Mutating a nanobody against a PIN family toxin

The target was a putative PIN family toxin from a toxin-antitoxin system of Synechococcales, and the chain used may be just one domain of the protein. The site lay across several helices and their neighbouring loops, with a mixture of hydrophobic, polar and charged side chains.

Target sequence: MRRVRVFFDTNVLVSAFLARGLCADLLRLVLAEHTLVSSEVVISELREVLSRKGKLPIAQIHAIETFLRDQPIAPRPEQTLELGLIDADDEWVVASAVLIDADLFVTGDQGVLACVAPPIPIINPRGCWEQLRSPG

The binder was a 119-residue nanobody, starting from this sequence: QVQLVESGGGLVQPGGSLRLSCAASGFTLEDYDLYWVRQAPGKGPEWLSHMNAFDGSTKYTDSVKGRFTISRDNAKNTLYLQMNSLKPDDTAVYYCVASDIDDGERVYWGQGTQVTVSS

Structure prediction before any mutation:
């Protein structure tokens, strides 16, 4: 059984760190059985979101960032992909997932999930959970 | 009972304006990722705008940027789309969509409201 390289978009990571639910369970599964990969694009977005919206102490934000930097991390890509997404920033996130050679891109963003012909499989957290828990 | 109810569609001349409303019941819009989507006859759905659940930031596709504005009134639990400088190409059925990242099986759609831009 090959370990899957799983790339979470920023919002999935935010939900995984801030809430108890599917995203948190999925993160634990990926860390235990597979490989979490990420990028400088995601780390930068995550720091901004946790800082602005967060009731998290700065020490917790630093701990999260340190944890992510212990995983395989892509640098910011030189150019984005032309995917036709609502948010051009999401194209940078997907481009960085391609750069780190991710097997799955996990997002709850319905606009990104609607992407036609994505360069890597784009799947929601529930779909990812079902795929990684079910060998068949 | 969870529900999204859209209103404000209609017939308008080119250059005109409309404001669409999407009233939610059974859940709090502020906790959800919110979108406006349109579907013109014979075309696939076009995802126009997104309001991010985490920070309330808004994004727009190039075809509507500068003309359309997504907004939310938390007290009324209602999402809006202000549409200015309307063009015949904006003719479509417009839907509001709400989704929760942890409840990926639950994506709520409104019934759609028709917007027709014609002289």
């Amino acid at each position: 059984m090959r370990r899957v390289r799983v790339f979470f978009d920023t919002n999935v990571l935010v939900s995984a760190f801030l809430a108890r639910g599917l995203c948190a369970d999925l993160l634990r599964l990926v860390l235990a059985e597979h490989t979490l990969v990420s990028s400088e694009v995601v780390i930068s977005e995550l720091r901004e979101v946790l800082s602005r919206k967060g009731k998290l102490p700065i020490a917790q934000i630093h701990a999260i960032e340190t944890f992510l930097r212990d995983q395989p991390i892509a640098p910011r890509p030189e150019q984005t992909l032309e995917l036709g997404l609502i948010d051009a920033d999401d194209e940078w996130v997907v481009a960085s997932a391609v750069l780190i050679d991710a097997d799955l891109f996990v997002t709850g963003d319905q606009g990104v999930l609607a992407c036609v012909a994505p360069p890597i499989p784009i799947i929601n957290p529930r779909g990812c959970w079902e795929q990684l828990r079910s060998p068949g | 009972q969870v529900q999204l109810v859209e209103s404000g569609g209609g017939l308008v001349q080119p250059g005109g304006s409309l404001r669409l409303s999407c009233a939610a019941s059974g859940f709090t819009l502020e906790d959800y990722d919110l979108y406006w989507v349109r579907q013109a006859p014979g075309k696939g759905p076009e995802w126009l705008s997104h309001m991010n659940a985490f920070d309330g930031s808004t994004k727009y596709t190039d075809s509507v940027k500068g003309r359309f504005t997504i907004s939310r009134d938390n007290a009324k639990n209602t999402l809006y789309l202000q549409m200015n400088s309307l063009k015949p190409d904006d003719t479509a059925v417009y839907y509001c969509v709400a989704s929760d990242i942890d409840d990926g099986e639950r994506v709520y759609w409104g019934q759609g409201t028709q917007v027709t831009v014609s002289s």

Residues were numbered sequentially along each chain, not by an antibody scheme. All structures and binding effects here came from computation, and none was measured. The starting nanobody, which served as the initial running best, could not be placed on the target with confidence.

Design 1 scored Y35N, in CDR1. Predicted verdict: loss. The binder's large aromatic side chain became a small polar amide. Neither version had a reliable pose, so no contact could explain the difference, and the start was retained.

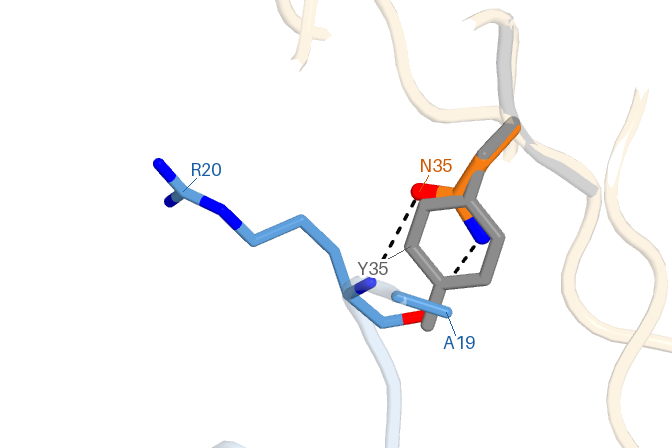
Y35N near target Ala19 and Arg20, with the binders superimposed, the old side chain gray, the new one orange and target residues blue. Throughout, dashed lines are the polar contacts of just the one model drawn; only those that persist from model to model count as bonds in the text.

With Y35D in design 2, the modelled hold of the binder on the target loosened. Aspartate removed the same ring and added a negative charge. The placement remained uncertain, and the mutation was dropped.

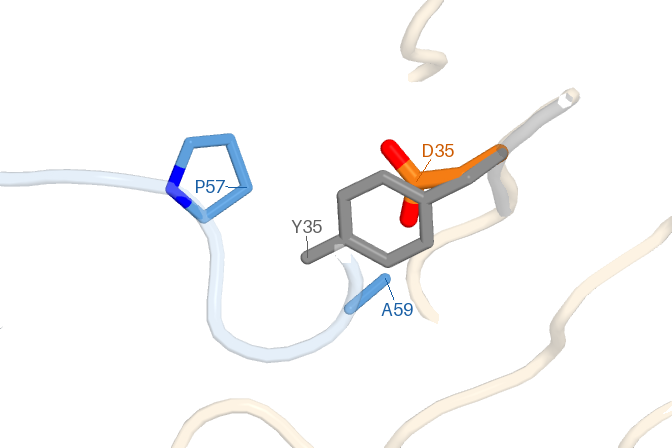
Y35D near target Pro57 and Ala59, with the binders superimposed.

For design 3, the model said I101L, in CDR3, weakened the interface. Leucine is as hydrophobic as isoleucine but branches farther from the backbone. Shape may therefore have mattered, though there was no trustworthy pose in which to check. Ile101 stayed.

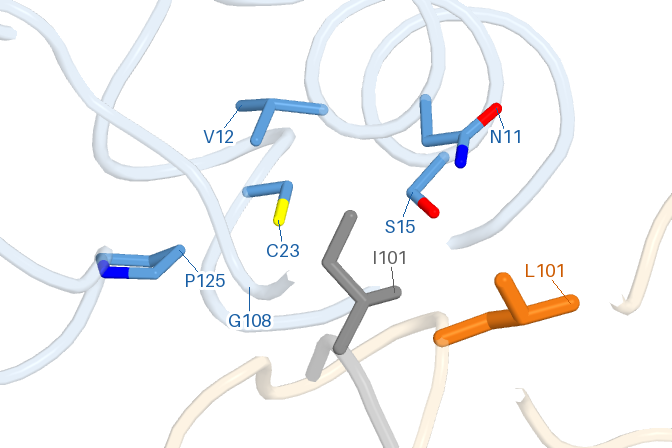
I101L with target Asn11, Val12, Ser15, Cys23, Gly108 and Pro125.

Per the prediction for design 4, Y35G appeared to compromise binding. Glycine removed the side chain altogether, and the binder still had no settled position. Every smaller replacement so far had fared worse than Tyr35, hinting that bulk was useful there.

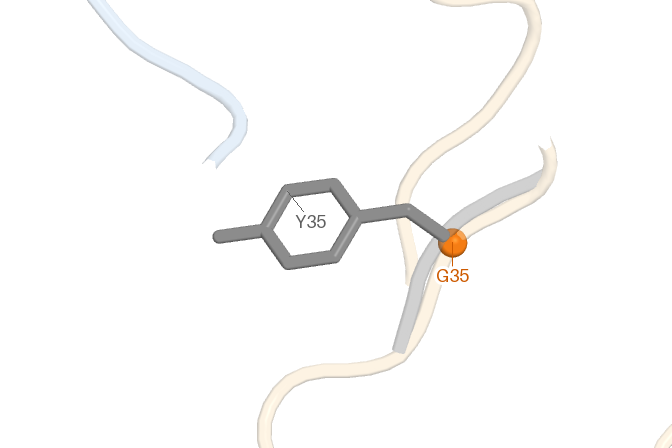
Y35G with the binders superimposed and no target residue near enough to draw.

After K59N, in CDR2, design 5 showed a loss in predicted affinity relative to the running best. A long, positive side chain became short and neutral. Either reach or charge could have mattered, but the uncertain poses could not say which. Lys59 was kept.

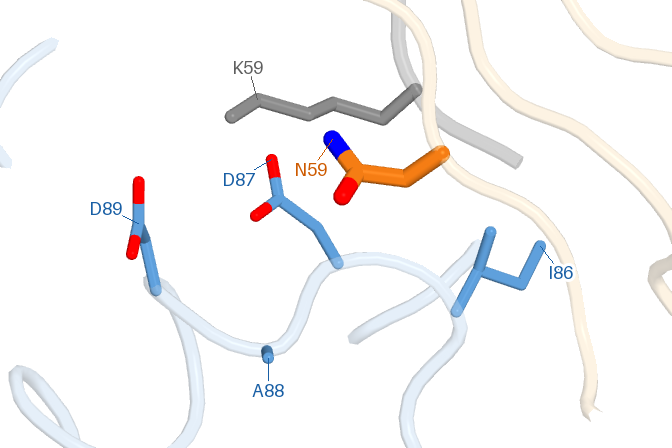
K59N with target Ile86, Asp87, Ala88 and Asp89.

Due to Y35R/N52D, the modelled interaction in design 6 was undermined. The pair put a positive charge in CDR1 and a negative one in CDR2. No dependable pose emerged, and the two effects could not be separated. Neither mutation was kept.

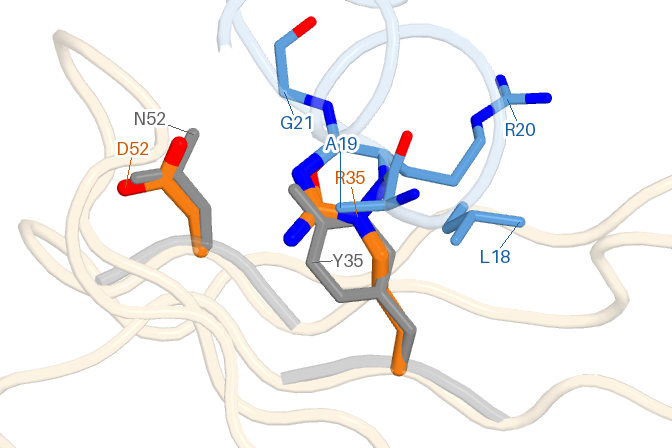
Y35R/N52D near target Leu18, Ala19, Arg20 and Gly21, with the binders superimposed.

Design 7 scored F54T/I101L. Predicted verdict: loss. A CDR2 ring gave way to a small polar side chain, again without a credible pose. Because I101L had already been unfavorable alone, this said little about Thr54, and the start remained the running best.

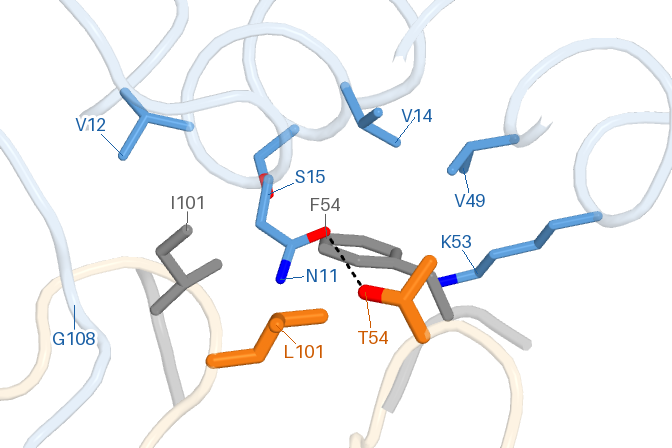
F54T/I101L with target Asn11, Val12, Val14, Ser15, Val49, Lys53 and Gly108.

With E105D, in CDR3, the modelled hold of design 8 on the target tightened. The binder now took a confident pose, with Asp105 resting against target Arg126. Aspartate keeps glutamate's charge on a side chain one carbon shorter, and may have positioned that charge better beside the arginine. E105D was carried forward.

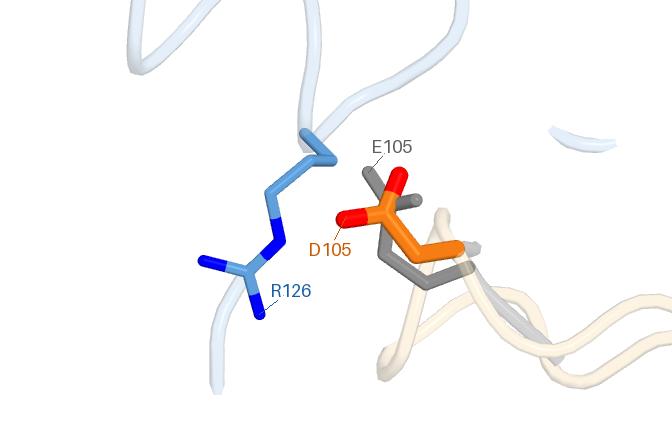
E105D with target Arg126.

For design 9, the model said D103N, in CDR3, left the interface about as strong as before. Neither Asp103 nor Asn103 touched the target consistently. Elsewhere, binder Tyr35 and Ser99 gained hydrogen bonds to target Asp109 and Gln110 respectively, and binder His50 met target Ile86. Meanwhile binder Ile101 lost target Cys23, and binder Asp102 lost target Gly21 and a bond to the Leu22 backbone. These changes may have cancelled out. Design 8 remained the running best.

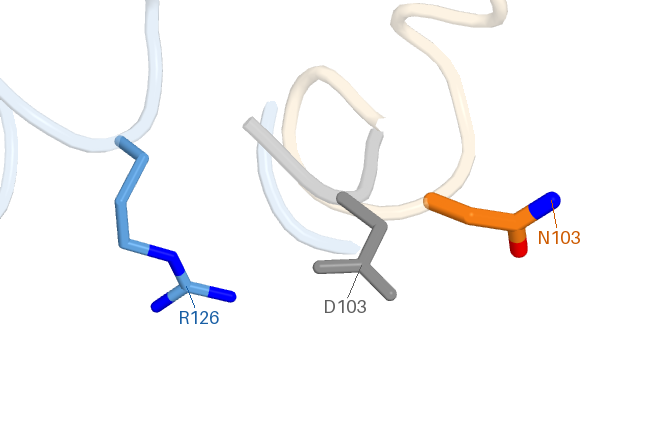
D103N with target Arg126.

Per the prediction for design 10, Y35F appeared to compromise binding severely. Binder Tyr35 had leaned on target Gln110 and hydrogen-bonded to its backbone. Phenylalanine kept the ring without the hydroxyl, and the pose became unreliable. In this version of the binder, the hydroxyl may have been a needed anchor. The mutation was set aside.

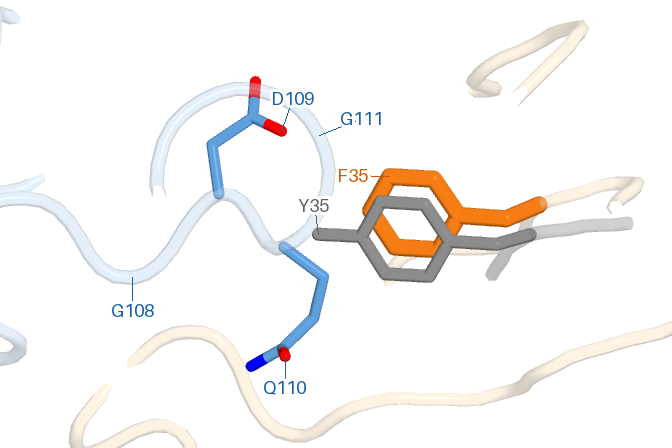
Y35F with target Gly108, Asp109, Gln110 and Gly111.

After Y35S/I101A, design 11 showed a large loss in predicted affinity and no longer had a well-defined pose. Serine was probably too short to replace the contacts of binder Tyr35 with target Gln110. Alanine removed most of binder Ile101, which had nestled among target Asn11, Val12, Cys23 and Gly108. Either truncation could have been responsible, and both were discarded.

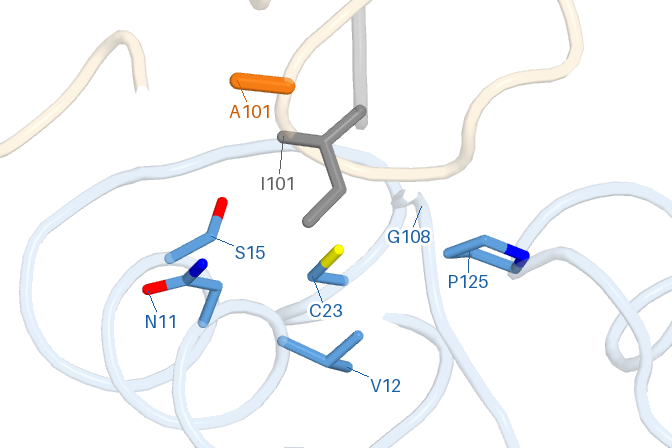
I101A with target Asn11, Val12, Ser15, Cys23, Gly108 and Pro125, with the binders superimposed.

Due to D102G/G104S, both in CDR3, the modelled interaction in design 12 was badly undermined. Binder Asp102 had hydrogen-bonded to target Ser15 and the backbones of Leu22 and Cys23, and had touched Gly21. Binder Gly104 had only grazed target Leu22, Asn124 and Arg126. With the pair, the placement became uncertain. Glycine at 102 may have made the loop too flexible, or serine at 104 may have crowded it. Neither was kept.

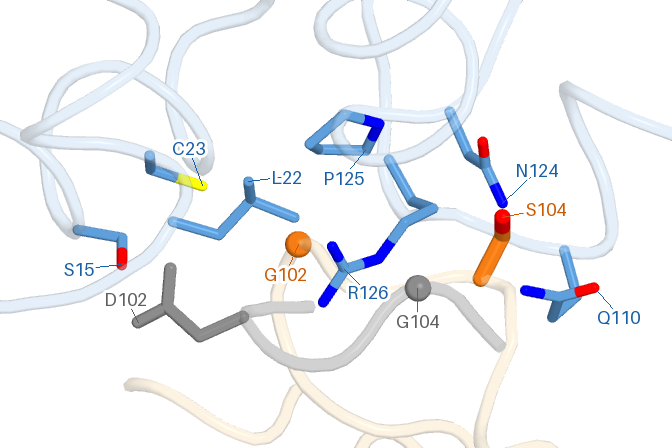
D102G/G104S with target Ser15, Leu22, Cys23, Gln110, Asn124, Pro125 and Arg126, with the binders superimposed.

Design 13 scored D102P. Predicted verdict: large gain. Proline gave up the aspartate's hydrogen bonds and sat against target Ser15 and Cys23, and the pose shifted. Binder Tyr35 gained a hydrogen bond to target Asp109, binder Ser99 gained one to target Gln110, and binder His50 reached target Ile86. In exchange, binder Trp47 left target Gly111, binder Phe54 left target Val14, and binder Lys59 lost its salt bridge with target Asp87. Design 9 had gained the same contacts without benefit, so they were unlikely to be the whole explanation. Proline may have stiffened CDR3 in a fitting shape while sparing the cost of burying a charge. D102P joined E105D in the running best.

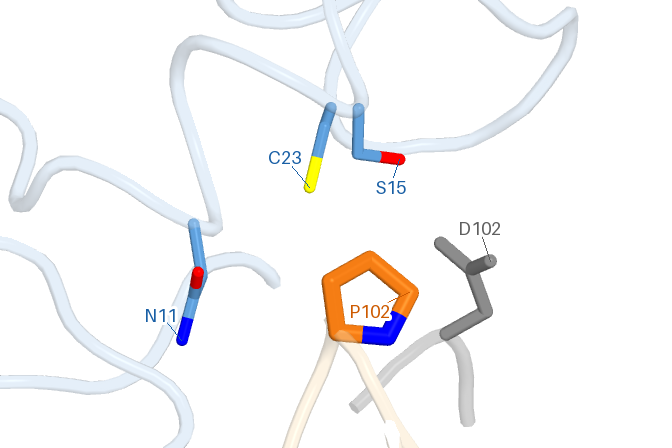
D102P with target Asn11, Ser15 and Cys23, with the binders superimposed.

With Y35F/G56D, the modelled hold of design 14 on the target tightened. Binder Tyr35 had hydrogen-bonded to target Asp109 and the Gln110 backbone. Phe35 lost those bonds but kept touching Gln110 and added Ile86 and Gly111. Position 56, in CDR2, made no lasting contact before or after, and binder Asp33 came near target Asp109, a potentially repulsive pairing. The contrast with design 10 suggested that context mattered: with Pro102 in place, ring packing may have sufficed without the hydroxyl. G56D could also have contributed, so neither mutation could be credited alone. Both were carried forward.

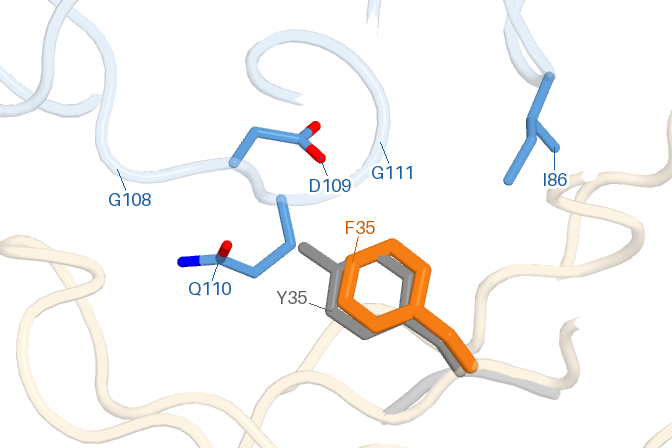
Y35F with target Ile86, Gly108, Asp109, Gln110 and Gly111.

For design 15, the model said K59P/V107I greatly weakened the interface. Binder position 59 still lay against target Ile86 and Asp87, and position 107, in CDR3, still touched target Gln110, so the contacts did not explain the drop. Proline may have strained the backbone or removed a useful charge near Asp87, or the larger isoleucine may have fitted poorly. Design 14 stayed the running best.

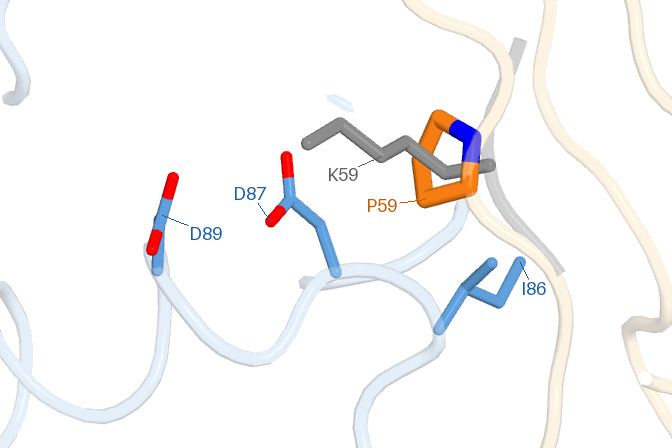
K59P with target Ile86, Asp87 and Asp89.

Per the prediction for design 16, P102L/D105Y appeared to compromise binding severely, and the pose was no longer dependable. Leucine replaced the compact binder proline beside target Ser15 and Cys23. Tyrosine removed the charge of binder Asp105, which in the running best formed a salt bridge with target Arg126. Both added bulk, and their effects could not be told apart. The pair was dropped.

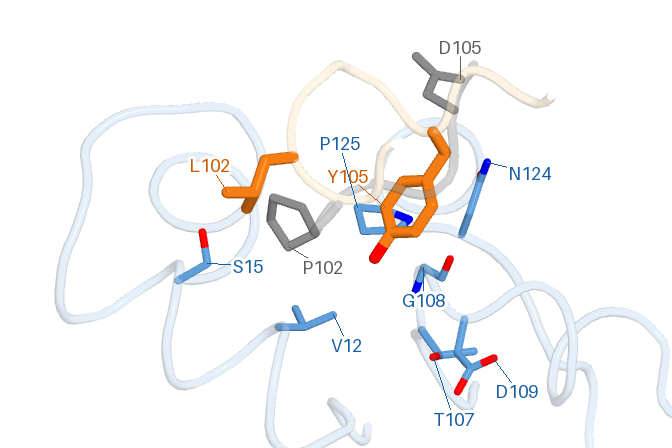
P102L/D105Y with target Val12, Ser15, Thr107, Gly108, Asp109, Asn124 and Pro125, with the binders superimposed.

After P102W, design 17 showed a large loss in predicted affinity relative to the running best. This single mutation was enough to leave the binder without a clear placement. Tryptophan was probably too large for the space by target Ser15 and Cys23, and it also lacked proline's backbone restraint. Pro102 stayed.

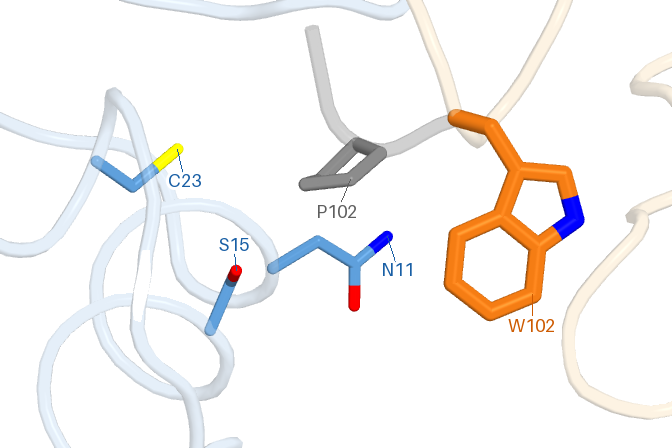
P102W with target Asn11, Ser15 and Cys23, with the binders superimposed.

Due to D55T/G104S, the modelled interaction in design 18 was badly undermined, and its pose was uncertain. Binder Asp55, in CDR2, had only brushed target Lys53, whereas the backbone of binder Gly104 had hydrogen-bonded to target Gln110 and Asn124. Glycine permits close approaches and backbone angles that serine does not. That made G104S, shared with design 12, the likelier cause, although it was never tested alone. Neither mutation was kept.

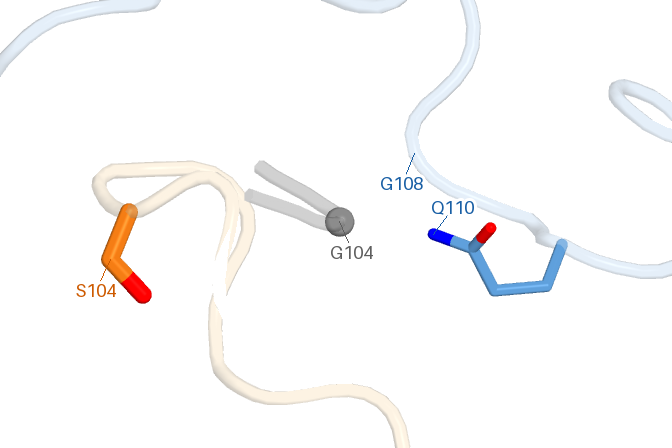
G104S with target Gly108 and Gln110, with the binders superimposed.

The best design overall was design 14, carrying Y35F/G56D/D102P/E105D. It had a confidently modelled interface and was predicted to bind far better than the start.

Final sequence: QVQLVESGGGLVQPGGSLRLSCAASGFTLEDYDLFWVRQAPGKGPEWLSHMNAFDDSTKYTDSVKGRFTISRDNAKNTLYLQMNSLKPDDTAVYYCVASDIPDGDRVYWGQGTQVTVSS

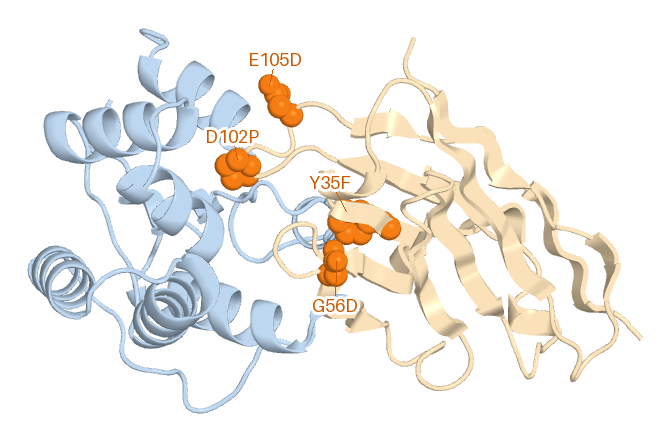
The whole final complex, with the target pale blue, the binder pale orange and side chains that differ from the start as orange spheres.

For this target, the predictions favored a closely fitted CDR3. They preferred a compact, rigid proline at binder position 102 against target Ser15 and Cys23, and a short acidic side chain at 105 paired with target Arg126. Between them, binder Asp103 touched target Leu22, and binder Gly104 offered its backbone to target Gln110 and Asn124. Isoleucine was preferred at binder position 101, though it had no steady contact in the final model.

The predictions also favored an aromatic ring at binder position 35, facing target Gln110. Tyrosine did better in the Asp102 binder, while phenylalanine was favored in the company of Pro102 and Asp56. Binder Phe35, Ser99, Val107 and the framework residue Trp47 surrounded Gln110, and binder Phe35, Trp47, His50 and Lys59 covered target Ile86. Lysine was the preferred residue at 59, beside target Asp87, and binder Phe54 rested on target Lys53.

The predictions argued against small replacements at binder position 35 and bulky ones at 102. Less certainly, since these came only in paired mutations, they argued against a side chain at 104, tyrosine at 105 and proline at 59. The closeness of binder Asp33 to target Asp109 remained a possible weakness that no design tested.